User: A loop aspartate stands out in the binding site of this target, a fasciclin domain-containing protein. How does my minibinder meet it?

Target: MTLNRRIVLKGIGIAGVATVFGTGVGAANGPGKGVAPGEETIAEIADAAGFDLLLAAVDYIAETNPDSELVAGLLNDEQYTVFAPTDDAFTALLEAIELESFADIDEALGAGTVEAVVSYHVTTGRRASNSVVPPRGERRIETLLDGARFTVNAEGAITAVGNTATIVDADISASNGIIHVIDSVLLPLEL

Starting binder: QSEREIRIEMFRMWFEAVQIWPKNIRRDFHEAIERGNLSLEEFVRLIERFMRRYERERRRRRRR

Reply: That aspartate, D146, forms salt bridges with R26 and R27 on the binder's second helix. Farther along, binder E34 pairs with target R140 and R149, while the first helix lays F11, W14 and F15 across a largely nonpolar surface. These structures and every binding effect that follows, however believable, are computed rather than measured.

User: Would the R26→S mutant bind better or worse than the parent, the best design so far?

Reply: Worse, by prediction. Binder R26 bridges to target D146, whereas serine only grazes D146 and G147, probably lacking the necessary reach and charge.

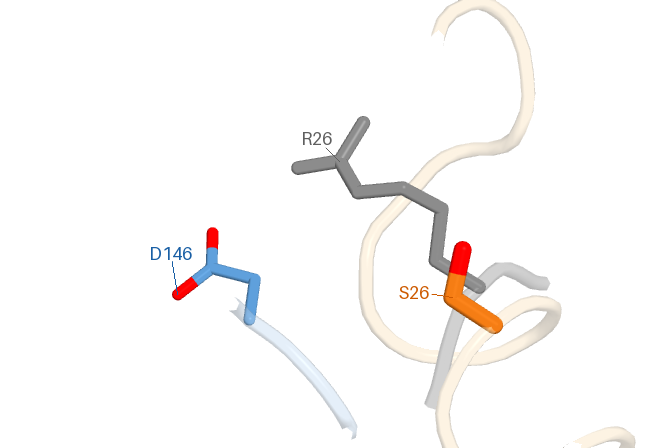
R26→S beside target D146, with the old side chain gray, the new one orange and the target blue. The close-ups each come from a single predicted structure, whose polar contacts are dashed; the description keeps to bonds found in a majority of the models.

User: Would V44→A disrupt binding?

Reply: Yes, predicted binding weakens. Neither side chain, on the binder's third helix, keeps contact with the target. Elsewhere, binder R27 loses its bridge to target D146, and binder H30 moves its hydrogen bond from the backbone of D146 to that of G147. The effect may be indirect, through helix packing.

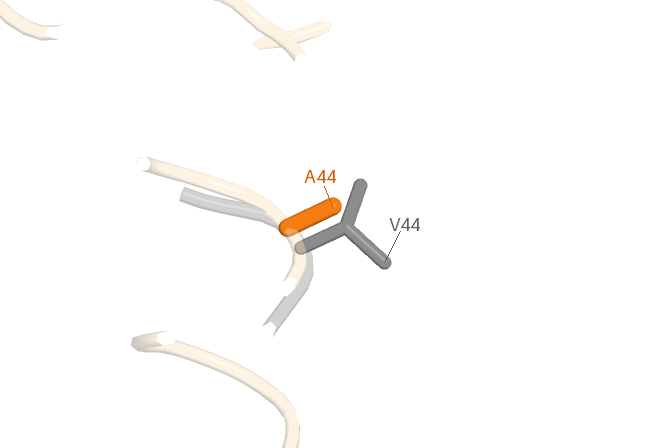
V44→A, with no target residue near enough to draw.

User: Would F15→Y hurt how the binder sticks?

Reply: Yes, it's predicted to hurt. Binder F15 rests along target G110 through T113. Tyrosine lies against G112 and A116 and hydrogen-bonds to the G112 backbone, while binder R27 loses its bridge to target D146. Accommodating the hydroxyl seems to cost more than it returns.

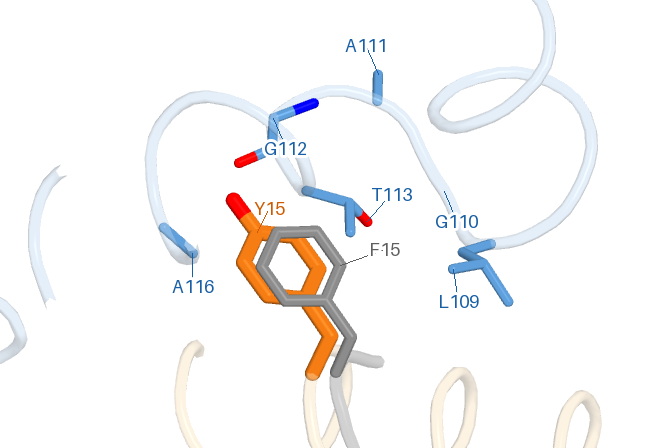
F15→Y with target L109 through T113 and A116.

User: What's the binding outcome of R12→A?

Reply: A predicted reduction. On the binder's first helix, alanine still touches target L109 but cannot replace arginine's hydrogen bond to the A108 backbone, which likely explains the loss.

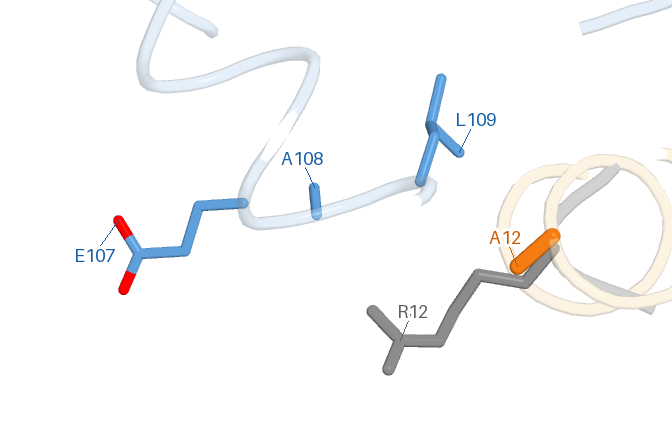
R12→A with target E107, A108 and L109.

User: Does E34→R bind better or worse than the parent?

Reply: Far worse, as modelled. Binder E34 pairs with target R140 and R149, and the mutant cannot be placed reliably. A positive charge facing those arginines is presumably repelled.

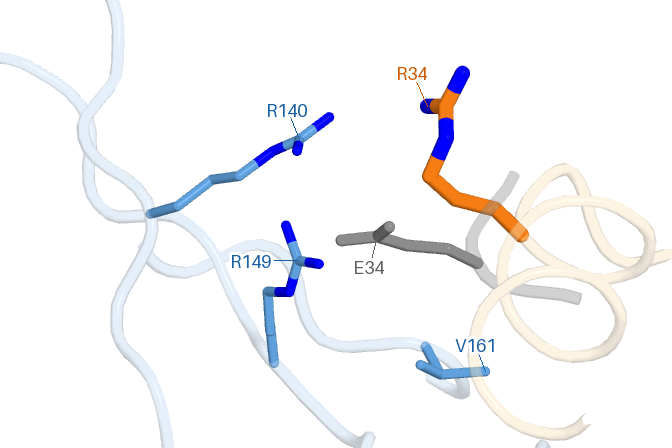
E34→R with target R140, R149 and V161.

User: Would R4→S disrupt binding?

Reply: Yes, binding is expected to suffer. Early in the first helix, binder R4 leans on target I97 and forms a salt bridge with E98. Serine, short and neutral, holds no lasting contact.

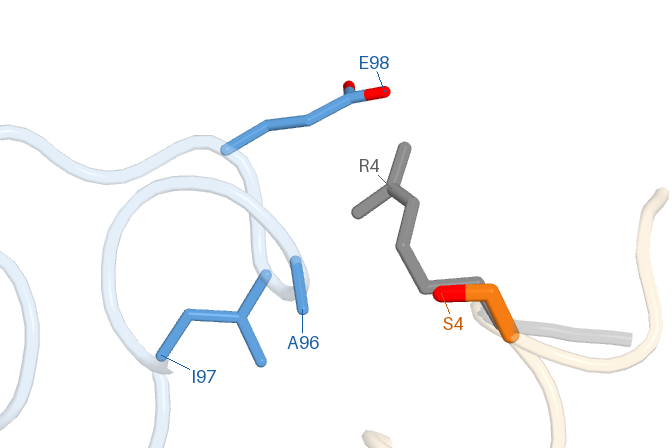
R4→S with target A96, I97 and E98.

User: Would F11→M hurt the binder's grip?

Reply: Yes, it's predicted to hurt badly. Binder F11 nestles among target L109, T113, P188, L189 and L191, and with methionine no trustworthy bound arrangement emerges. A flexible chain probably fills this hydrophobic hollow less well than a broad ring.

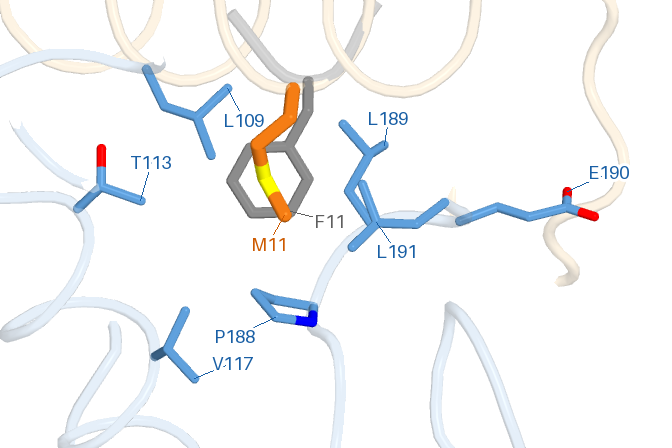
F11→M amid target L109, T113, V117 and P188 through L191.

User: What does E34→D do to binding?

Reply: It brings a large predicted reduction. Aspartate keeps the charge but loses the bridges to target R140 and R149, merely brushing A160 and V161, so glutamate's extra length appears essential. Nearby contacts shift too: binder K23 replaces R27 in bridging to target D146, and R27 ends up near the like charge of target R149.

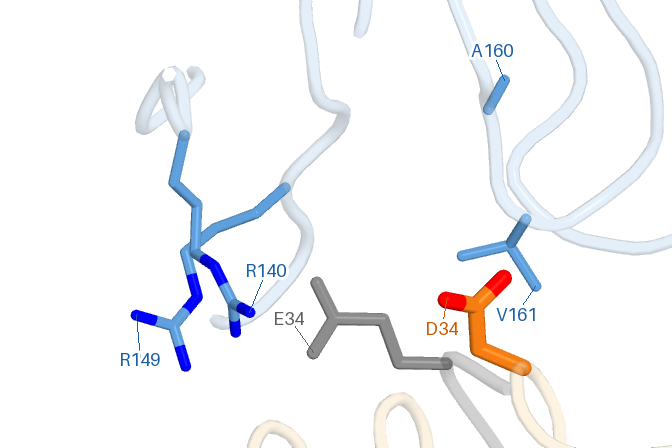
E34→D with target R140, R149, A160 and V161.

User: Would the Q19→V mutant bind better or worse?

Reply: Far worse in the predictions, with no dependable placement on the target. Binder Q19, on the first helix, only skims target A111, so its contacts don't explain a loss this large.

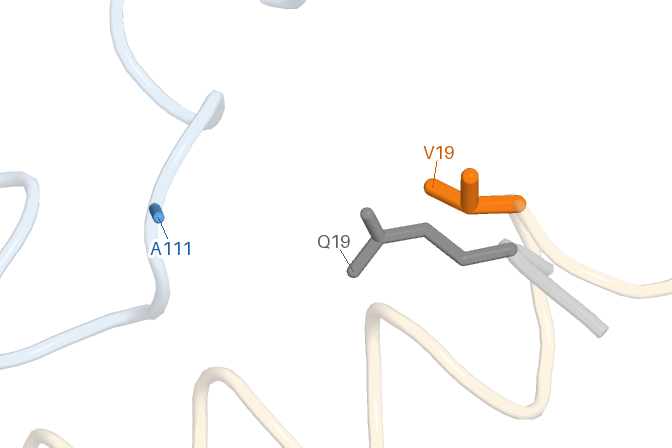
Q19→V, overlaid on the parent's pose, with target A111.

User: Would F11→I disrupt binding?

Reply: Yes, severely, by prediction. The ring's packing between target L109 and L189 gives way to an uncertain binding position. Like methionine, isoleucine is hydrophobic, which suggests that this hollow also demands phenylalanine's size and flat shape.

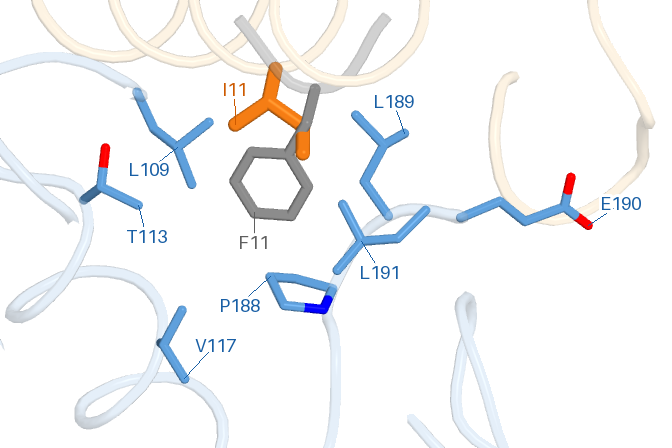
F11→I amid target L109, T113, V117 and P188 through L191.

User: Would I8→Q hurt how it sticks?

Reply: No, no real effect is predicted, and the parent stays. Either side chain reaches from the first helix to target L109, so this spot seems to tolerate polarity. Binder R27 loses touch with target G147, and binder H30 its bond to the D146 backbone, without evident cost.

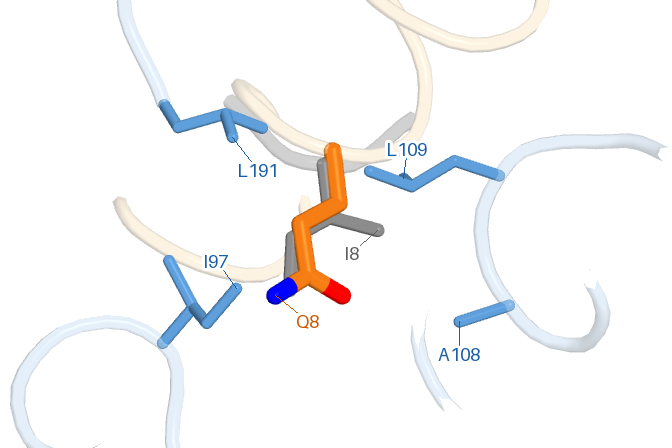
I8→Q with target I97, A108, L109 and L191.

User: What's the outcome of Q19→F?

Reply: A steep reduction in predicted binding. Glutamine's faint contact with target A111 again offers little explanation, and the mutant's position is unresolved. Since valine fares similarly, this binder position may disfavor hydrophobic side chains.

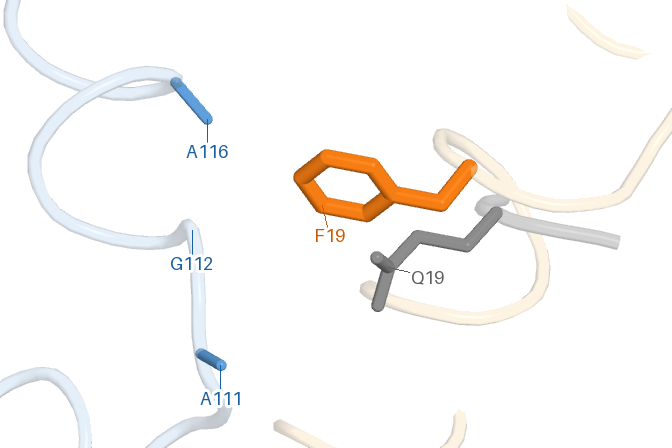
Q19→F, overlaid on the parent's pose, with target A111, G112 and A116.

User: Is I33→K better or worse than the parent?

Reply: Far worse, as computed. Binder I33, on the second helix, lightly touches target V161, P188 and L189, and lysine leaves no convincing complex. Burying a charge beside those nonpolar residues is probably costly.

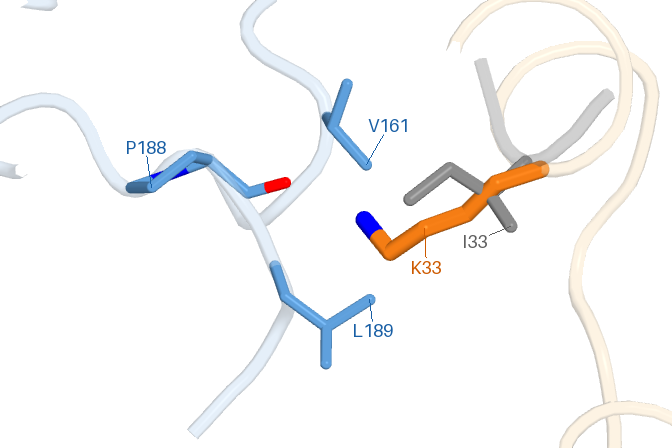
I33→K, overlaid on the parent's pose, with target V161, P188 and L189.

User: Would V18→I disrupt binding?

Reply: No, it enhances predicted binding, and this mutant becomes the parent. Binder V18, on the first helix, has no stable target contact, but isoleucine just reaches target L145, and binder R26 now also packs against target D146. The added carbon may fill a small gap.

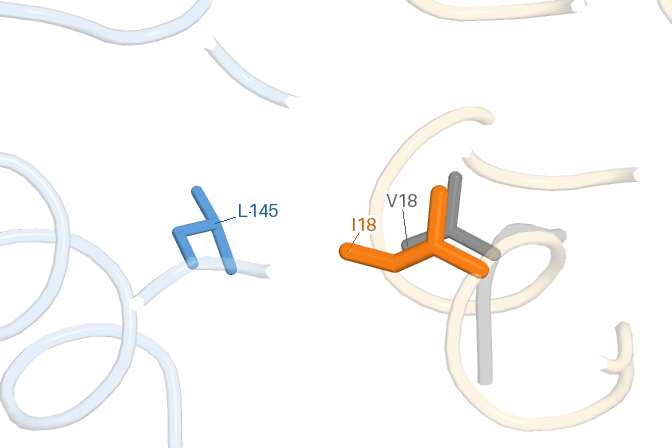
V18→I with target L145.

User: Would R7→K hurt the new parent's hold?

Reply: No, the predictions show little change, so R7 stays. On the first helix, lysine keeps the packing against target E190 and L191 and the bridge to E190, though not the hydrogen bond to the L191 backbone. Binder R26 and H30 also shed some contact. A long, positive side chain appears sufficient here.

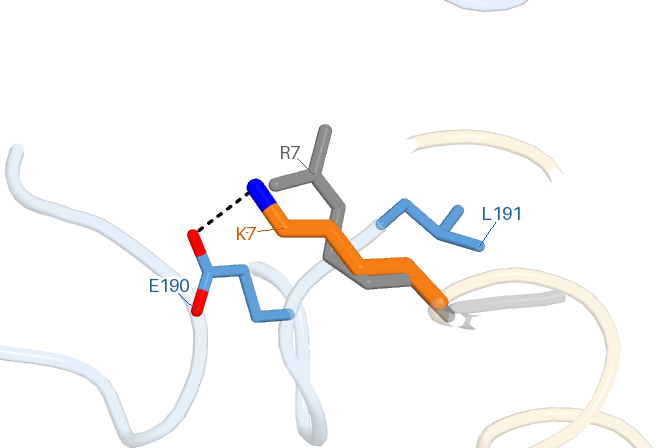
R7→K with target E190 and L191.

User: What's the binding outcome of F15→I?

Reply: A predicted improvement, which is carried forward. In the parent, F15 spreads over target G110 through T113 and A116. Isoleucine touches only G110 and T113, while binder H30 gains packing against target L145 and loses its bond to the A148 backbone. A compact hydrophobic side chain may let the helices settle more snugly, despite touching less itself.

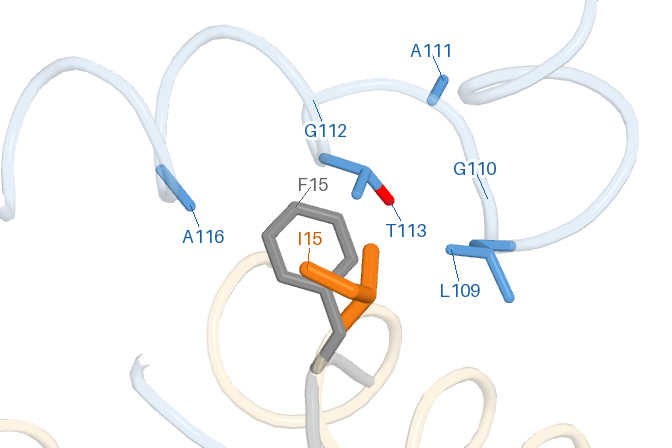
F15→I with target L109 through T113 and A116.

User: Which design comes out best overall?

Reply: The one carrying V18→I and F15→I, predicted to bind far better than the start, with a confidently modelled interface.

Final binder: QSEREIRIEMFRMWIEAIQIWPKNIRRDFHEAIERGNLSLEEFVRLIERFMRRYERERRRRRRR

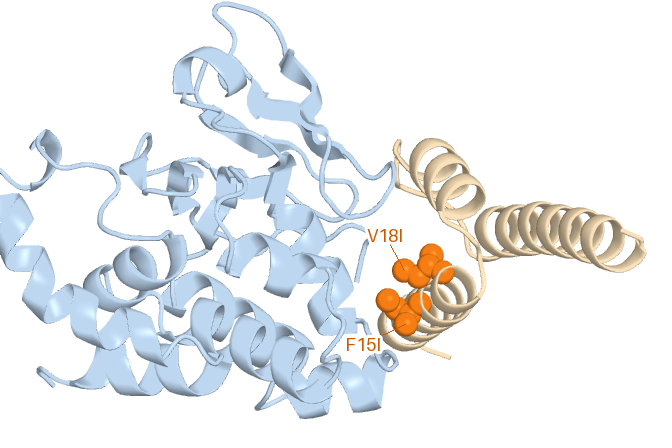
The final complex, with the target pale blue, the binder pale orange and the substituted I15 and I18 as orange spheres.

User: So what does this target want from a binder?

Reply: The predictions favor a hydrophobic center: binder F11 among target L109, T113, L189 and L191, supported by binder W14 and F43 against L189, though neither of those is varied here. Isoleucine suits binder positions 15 and 18, near target T113 and L145 respectively.

Around that center, they favor long, charged side chains: binder E34 for target R140 and R149, binder R26 for target D146, and binder R4 and R12, which in the final design hydrogen-bond to the target's backbone. Binder position 7 accepts lysine, and position 8 glutamine.

They weigh most heavily against shortening or reversing the acid at binder position 34, swapping the ring at 11 for methionine or isoleucine, putting lysine at 33, or making 19 hydrophobic. Tyrosine at 15 and alanine at 44 are also disfavored, so even positions with little direct contact deserve care.